Design review of a minibinder against ribosomal protein bL17

The target was bL17, a protein of the large ribosomal subunit, from the Patescibacteria group. Its site was a mostly helical surface where lysines and arginines surrounded a patch of aliphatic side chains.

Target sequence: MRHRKKKIVLDRKKAPRVALLKNLACQLILYEKIKTTAGKARVLRPLVEKLISRGKIGTLASRRLVASRLPIKSAVKKVFEVLGPRYKERPGGYLRIIKLNPRQGDGAKMALIEFV

Starting binder, 77 residues: DELIERQQEIFEAAENYYDSLDEDEQYDFIKEMLEKRLGEEFDEDEIDDILELVEQGDLEAIIEITMDDNGDYDFNQ

Folding the sequences together gives this model.
Amino acid sequence: MRHRKKKIVLDRKKAPRVALLKNLACQLILYEKIKTTAGKARVLRPLVEKLISRGKIGTLASRRLVASRLPIKSAVKKVFEVLGPRYKERPGGYLRIIKLNPRQGDGAKMALIEFV
Amino acid sequence: DELIERQQEIFEAAENYYDSLDEDEQYDFIKEMLEKRLGEEFDEDEIDDILELVEQGDLEAIIEITMDDNGDYDFNQ
């Protein structure tokens, strides 16, 4: 059972709901550079770097795993056909995070995350 | 596949555990898990960003960050 608040106050009635972080991962893979909040960027980096490492392997098992994580098929293809080969000789560290000015309005800490 | 099924069991167990925690415990769970796995400190604003993701249904993706290359849950590496 979820915690005592049972459901989020705003109530997410949309179904099915695609996780925001997985969609951000697809956007990062497809556009190779995105802007988001600092907290999201800091968890997005290890998530996507693990997927790129899987893309370097290229086995059927690795492809199935990445396909289970990413909701967009073209992002899955790019991991294996473009990004994996691009970083084949690099042991890790495929993404960097650059601090940006706080977002206007709410002052959220912003960051740019991009492939190196 | 067997790896995907094992990961799904891990995700379900993690979600059940997380849902059993109060809000302060949920904060600590996410913060400690990420800081241990990533070896970095997160400030309160950053953890709040991540808690927002979890409430929208992204706990699975957050747990995945802590899994090793075989899909096993691993706080220590």
């Amino acid at each position: 059972m979820r915690h005592r608040k049972k459901k989020i106050v705003l109530d997410r009635k949309k179904a099915p709901r695609v996780a925001l972080l997985k969609n951000l991962a697809c956007q990062l893979i497809l556009y190779e550079k995105i802007k988001t909040t600092a907290g999201k960027a800091r968890v997005l980096r290890p998530l996507v770097e693990k997927l790129i490492s899987r893309g370097k392997i290229g086995t059927l098992a690795s492809r199935r795993l990445v396909a289970s994580r990413l909701p967009i098929k073209s992002a899955v293809k790019k991991v294996f056909e473009v990004l994996g080969p691009r970083y084949k000789e690099r042991p890790g560290g495929y993404l960097r995070i650059i601090k940006l000015n706080p977002r206007q309005g709410d002052g959220a800490k912003m960051a740019l995350i991009e492939f190196v | 596949d067997e790896l995907i099924e094992r990961q799904q069991e891990i995700f379900e167990a993690a979600e059940n555990y997380y849902d059993s925690l109060d809000e302060d415990e949920q904060y600590d769970f996410i913060k400690e898990m990420l800081e241990k796995r990533l070896g970095e400190e997160f400030d309160e604003d950053e953890i709040d960003d991540i808690l927002e993701l979890v409430e929208q249904g992204d706990l699975e993706a957050i747990i995945e960050i802590t899994m090793d290359d075989n899909g096993d849950y691993d706080f220590n590496q």

At the start, binder L34, L38, I50, L53, I62 and I65 covered the patch formed by target L20, L21, V43, P46 and L47. Around it, binder E40, D43, E46, E60 and E64 formed salt bridges with target K22, R42, R45, R69 and K109.

All structures and outcomes came from computing and comparing predictions, not from measurement. Each trial began from the running best, and swaps were carried forward only where stated.

1. Evaluated E60->D. This binder was predicted to bind more strongly than the starting design. Position 60, in binder helix 4, kept its salt bridge to target K22 with a side chain one methylene shorter, and binder Q56 gained contact with target L20. The shorter acid may have let this stretch settle closer to the target. The swap was carried forward.

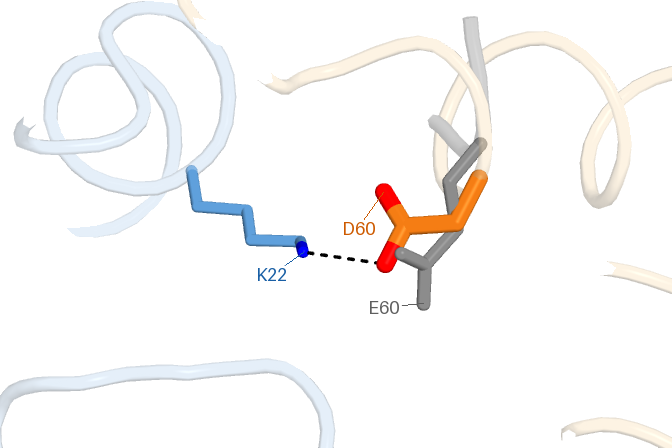
E60->D beside target K22, with the old side chain in gray, the new one in orange and the target in blue. Throughout, dashed lines are the polar contacts of just the one model drawn; only those that persist from model to model count as bonds in the text.

2. Put simply, Q7->M/D49->E/I62->L made the binder stick more tightly in the prediction. In helix 1, M7 traded the glutamine's hydrogen bond with target R69 for nonpolar contact with target L65. In helix 3, E49 kept the hydrogen bonds to target T37 and the G39 backbone, and also reached the K40 backbone. A carboxylate suits such a spot, where the start of a helix exposes amide groups. Binder L62 lay against target V43, as the isoleucine had. Elsewhere, binder D48 and D60 gained salt bridges to target R2 and R69, respectively, while binder E52 lost its bridge to target K40. No single swap could be credited, and all three were kept.

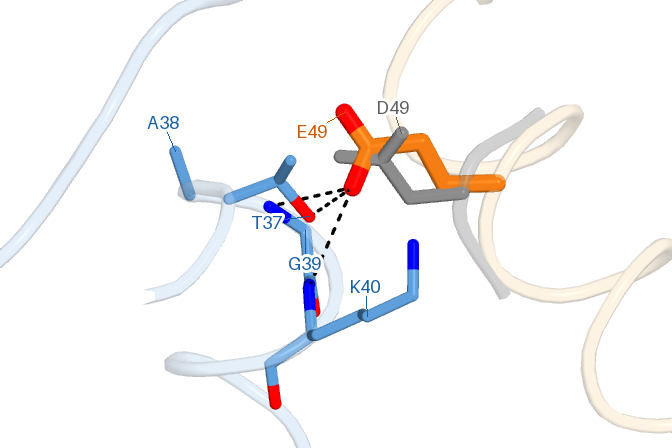
D49->E with target T37, A38, G39 and K40.

3. For the L53->M/A61->V variant, the predicted verdict was a greatly impaired binder. Binder L53 had nestled among target L20, L21 and K40, and binder A61 against target K22 and L47. The variant bound in a different orientation, with M53 on target L21 and L47 and the V61 backbone hydrogen-bonded to that of target I8. The longer methionine or the branched valine may not have fitted the original arrangement.

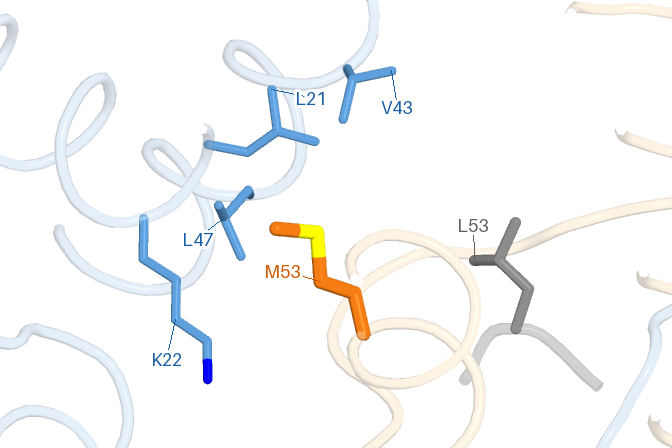
L53->M with target L21, K22, V43 and L47, the old binder overlaid on the new pose.

4. Had E23->Y/L38->K been adopted, the target would have been held far more weakly, by prediction. In helix 2, binder E23 had rested against target K5, and binder L38 against target P46. The variant could not be placed reliably. A lysine at 38 plausibly spoiled a nonpolar contact and brought positive charge to a basic surface, though the tyrosine may also have contributed.

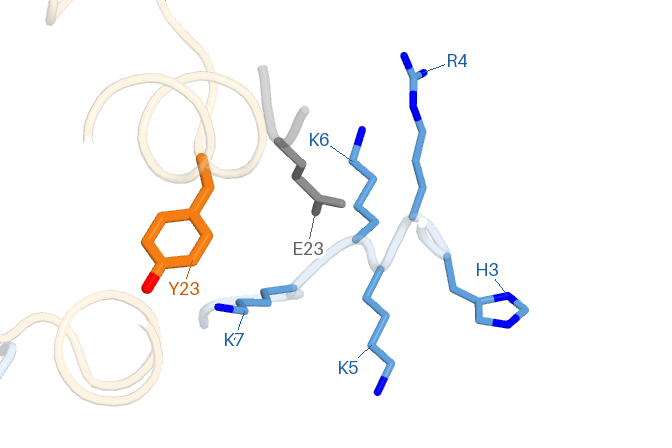
E23->Y overlaid on the earlier pose, with target H3 through K7.

5. Evaluated L53->E. This binder was predicted to bind far more weakly than the running best. The leucine, in helix 3, had touched target L20, L21 and K40, whereas the glutamate variant had no dependable binding arrangement. The likely cost was burying a carboxylate against the target's leucines, which even a neighboring lysine apparently could not offset.

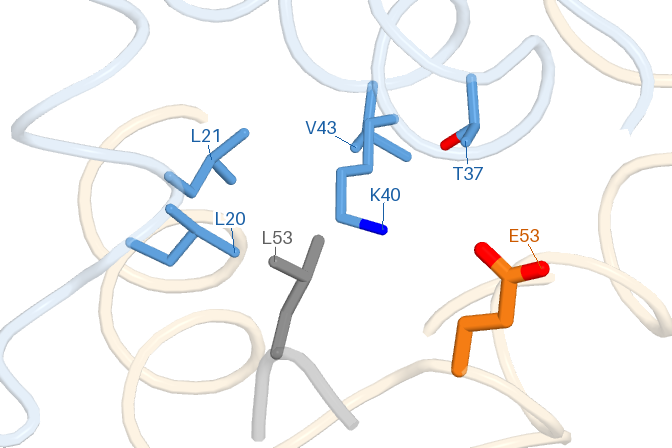
L53->E overlaid on the earlier pose, with target L20, L21, T37, K40 and V43.

6. In short, E23->D/L34->M/L51->Q made the modelled binder stick much less tightly. Binder position 23 exchanged contact with target K5 for a salt bridge to target R2. Binder M34 stayed on target V43, and position 51 still only grazed target R2. Farther away, binder E46 lost its contact with target G39 and its bridge to K109, and binder D58 lost its hydrogen bond to the target K22 backbone. Those indirect losses may have mattered, but could not be traced to one swap.

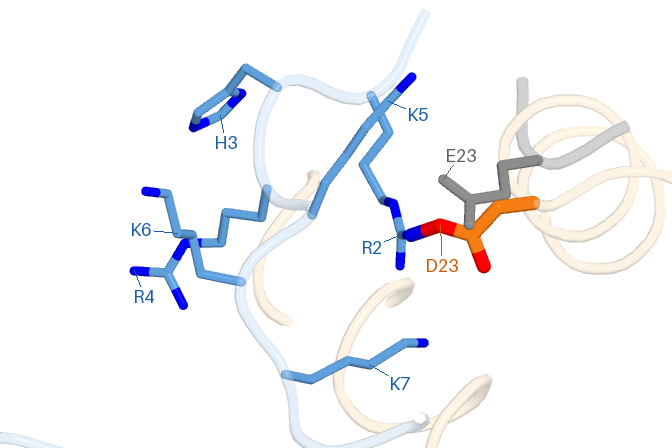
E23->D with target R2 through K7.

7. The computed verdict on E23->L/I65->E was a severely impaired binder. Binder I65, in helix 4, had covered target V43, P46 and L47, while binder E23 had met target K5. No trustworthy complex emerged for the variant. Placing an acid on the hydrophobic patch seemed the likelier cause, echoing trial 5, although the swaps were not separated.

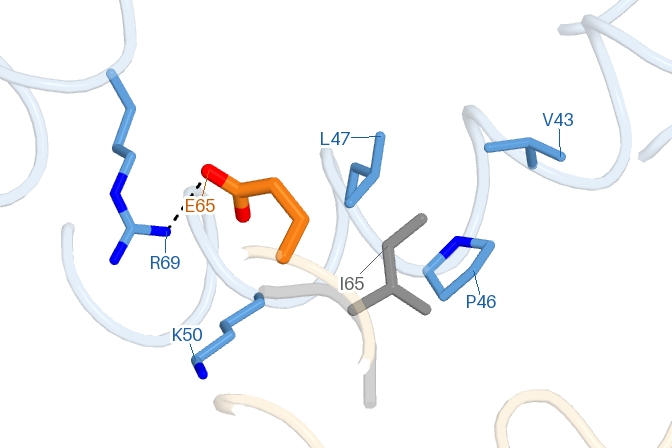
I65->E with target V43, P46, L47, K50 and R69.

8. With Q56->N/L62->I adopted, the predicted hold on the target would have been far weaker. Binder Q56, in helix 3, had shared a backbone hydrogen bond with target A19, and binder L62 had touched target V43. The variant's placement was uncertain. The old contacts did not explain this, since asparagine offers the same backbone and isoleucine had already occupied position 62 in earlier designs.

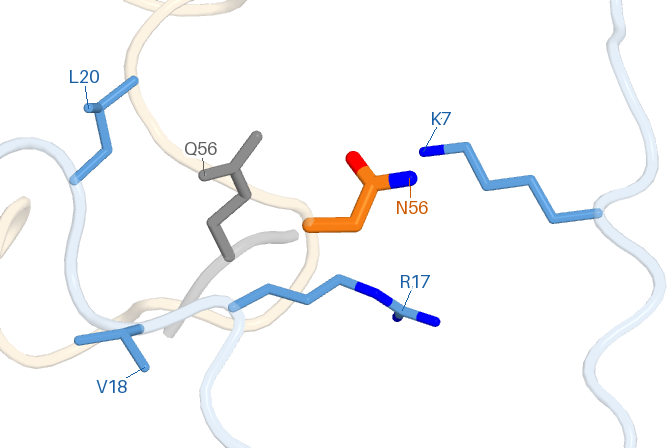
Q56->N overlaid on the earlier pose, with target K7, R17, V18 and L20.

9. Evaluated D48->P/E64->P. This binder was expected to bind far more weakly than the running best. Binder D48 had formed a salt bridge with target R2, and binder E64 with target R54 and R69. The variant had no credible fit. Besides removing those charges, the swaps put proline, which cannot donate a backbone hydrogen bond, into helices 3 and 4, possibly distorting them.

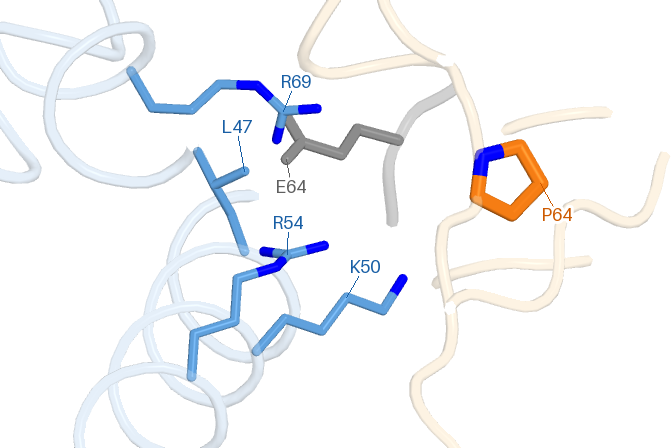
E64->P with target L47, K50, R54 and R69.

10. Put simply, I4->H/E23->Q/E64->F left the binder sticking far less tightly in the prediction. Binder position 4 lost its hold on target R64 and L65, and binder Q23 only brushed target R2 and H3. Binder F64 gave up the glutamate's salt bridges and lay against target L21, L47 and R69. The binder shifted, separating its M7, F11 and L34 from target L65, R69 and V43, respectively. The new aromatic contacts apparently did not repay these losses.

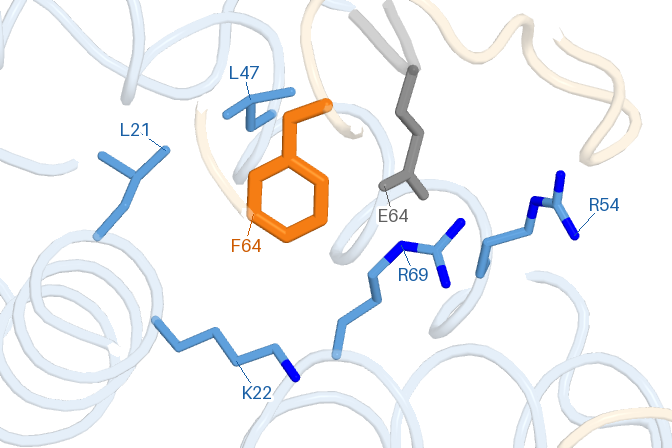
E64->F with target L21, K22, L47, R54 and R69.

11. For the I4->E/E44->S variant, the predicted verdict was a much poorer binder. Binder I4 had leaned on target R64 and L65, while binder E44 had only skimmed target R2. Neither replacement kept a consistent contact, and the binder docked differently. Losing the isoleucine may have freed helix 1 from its nonpolar foothold.

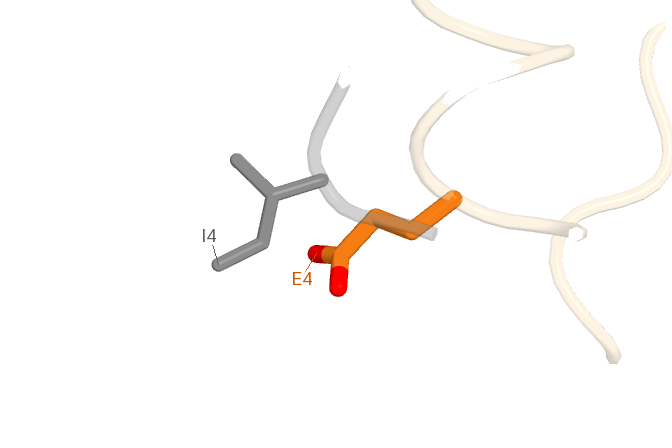
I4->E, the old binder overlaid on the new pose, with no target residue near enough to draw.

12. Had E44->Q/E49->Y been adopted, a far weaker hold on the target would have been expected. Binder E44 had been marginal, but binder E49 had hydrogen-bonded to target T37 and the backbone of G39 and K40. The variant found no convincing placement. A bulky, neutral tyrosine probably could not replace the carboxylate at the start of that target helix.

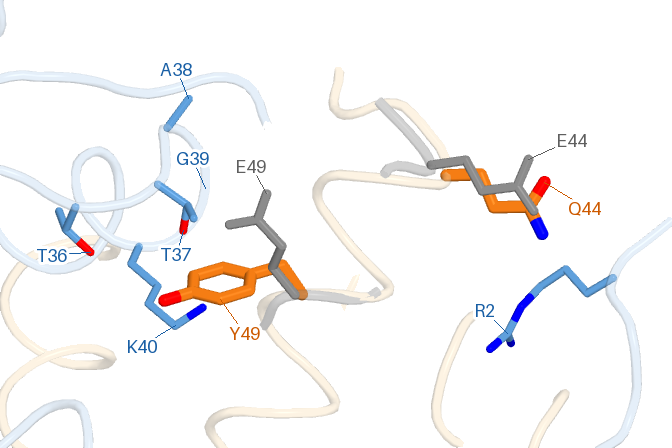
E44->Q/E49->Y overlaid on the earlier pose, with target R2 and T36 through K40.

13. Evaluated D72->N. This binder was computed to bind far more weakly than the running best. D72, in the binder's C-terminal loop, had made no lasting contact with the target, yet its amide counterpart left the complex poorly defined. The contacts offered no explanation.

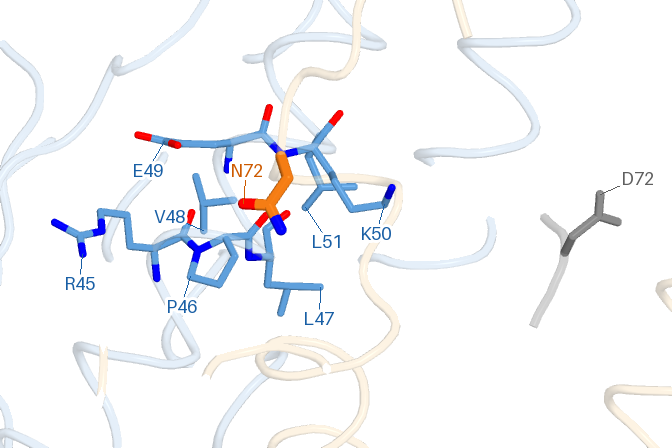
D72->N overlaid on the earlier pose, with target R45 through L51.

14. In short, E9->A/E32->N made the modelled binder stick more tightly. Neither binder position, in helices 1 and 2 respectively, engaged the target consistently before or after, and binder D48 lost its salt bridge to target R2. The contacts therefore did not account for the gain, which might have come from an effect on the binder's own fold. Both swaps entered the running best.

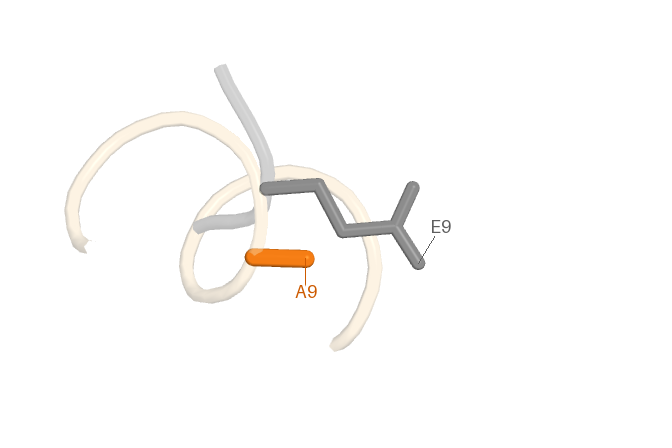
E9->A, with no target residue near enough to draw.

15. The computed verdict on E15->K/Y73->F was a greatly impaired binder. Binder E15, in helix 1, had formed a salt bridge with target R17, whereas binder Y73, in the terminal loop, had no regular partner. The variant could not be positioned with confidence. Charge reversal at 15 plausibly turned attraction into repulsion, though the loop swap could not be ruled out.

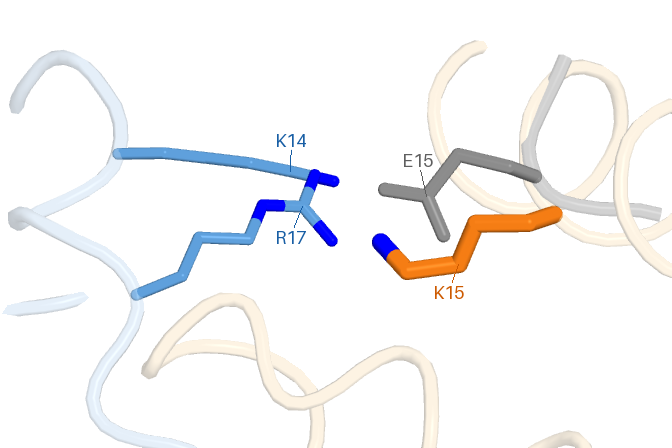
E15->K overlaid on the earlier pose, with target K14 and R17.

16. With I4->H/D60->E/I65->F adopted, the predicted hold on the target would have been much weaker. Binder position 4 lost contact with target R64 and L65, and position 60 lost its bridges to target K22 and R69. Binder I65 had covered target V43, P46 and L47, but F65 met target L21, K22, L47 and R69. The binder slid, and its M7 and F11 again left their partners. The larger ring may have driven the move, but trial 10 also combined H4 with a shift, so the cause remained open.

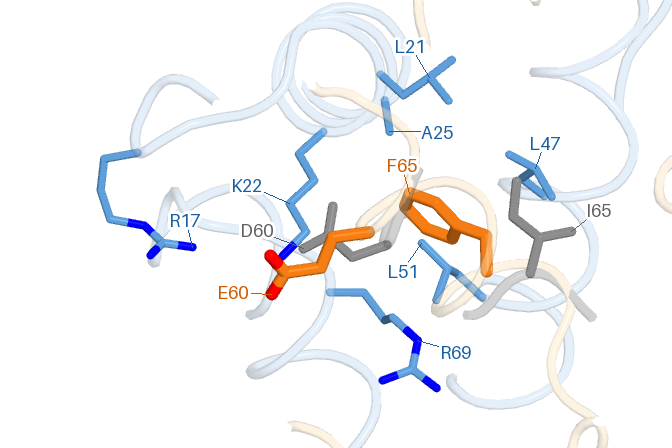
D60->E/I65->F with target L21, K22, L47 and R69, the old binder overlaid on the new pose.

17. Evaluated E49->R/G57->K/D68->E. This binder was predicted to bind far more weakly than the running best. Binder E49 had capped the target helix at G39 and K40, the binder G57 backbone had hydrogen-bonded to target K22, and binder D68 had scarcely reached target K50. No reliable arrangement was found. Arginine is ill suited to accepting those capping hydrogen bonds, and the added positive charges were probably unwelcome on this basic surface. Losing glycine may also have strained the turn between helices 3 and 4.

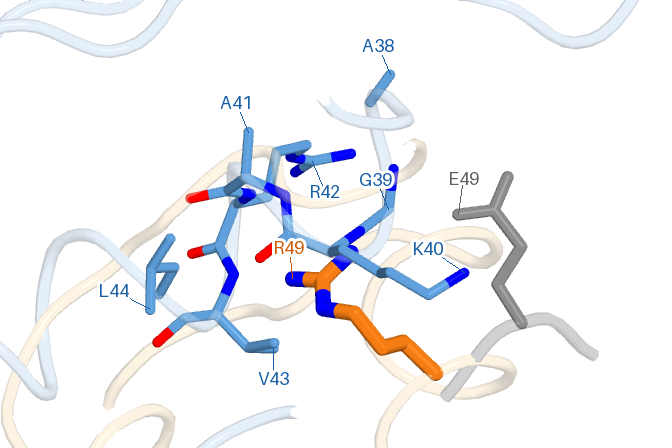
E49->R overlaid on the earlier pose, with target A38 through L44.

18. Put simply, E23->F/E52->Q made the binder stick far less tightly in the prediction. Neither glutamate had a stable target contact in the running best. Binder F23 gained one with target K5, while Q52 remained unengaged. Meanwhile, binder L53 lost contact with target L21, and binder Q56 lost its backbone hydrogen bonds to target V18 and A19. A peripheral gain seemed to have come at the expense of more central contacts.

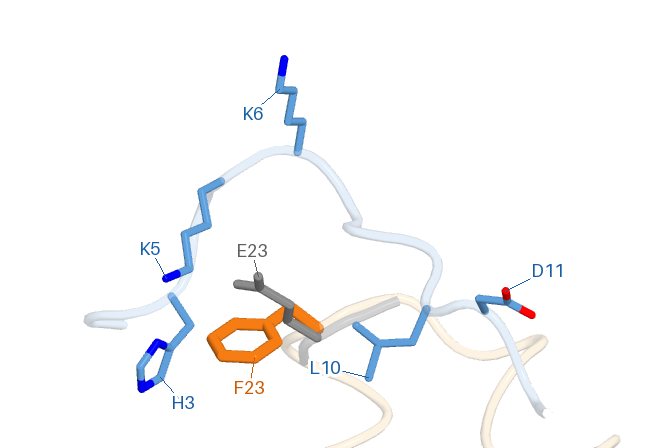
E23->F with target H3, K5, K6, L10 and D11.

The best design overall came from trial 14. It carried Q7->M/E9->A/E32->N/D49->E/E60->D/I62->L, had a confidently modelled interface, and was predicted to bind far better than the start.

Final sequence: DELIERMQAIFEAAENYYDSLDEDEQYDFIKNMLEKRLGEEFDEDEIDEILELVEQGDLDALIEITMDDNGDYDFNQ

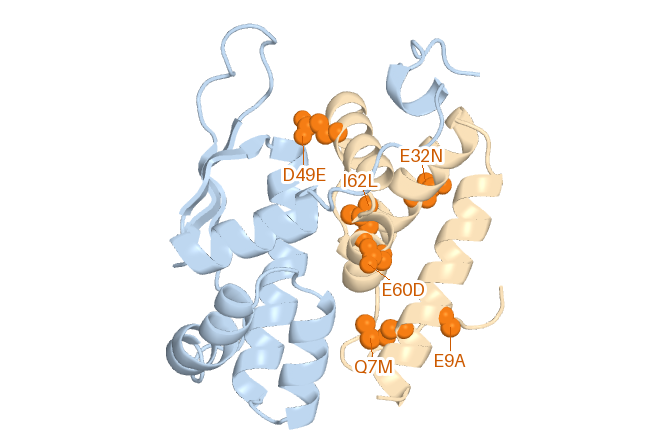
The final complex, with the target in pale blue, the binder in pale orange and the side chains that differ from the start as orange spheres.

The predictions favored an aliphatic center: binder L53 against target L20 and L21, and binder L34, L38, I50, A61, L62 and I65 across target V43, P46 and L47. Helix 1 added a nonpolar foothold, with binder I4, M7 and F11 against target R64, L65 and R69. Around these, the favored side chains were acids: binder E15 for target R17, E40 and E46 for target R42, D43 and E46 for target K109, D60 for target K22, and D60 and E64 for target R69. Binder E49 and D58 offered carboxylates to the target backbone, while binder Q56 and G57 hydrogen-bonded through their own backbones.

Single swaps supported aspartate over glutamate at binder position 60, leucine over glutamate at 53 and, without an evident reason, aspartate over asparagine at 72. Overall charge was an incomplete guide, since removing the acids at 9 and 32 together improved predicted binding. With less certainty, because the swaps came in groups, the predictions disfavored charges at 38 and 65, polar replacements at 4, basic residues at 15, 49 and 57, aromatic rings at 49, 64 and 65, and prolines in the interface helices.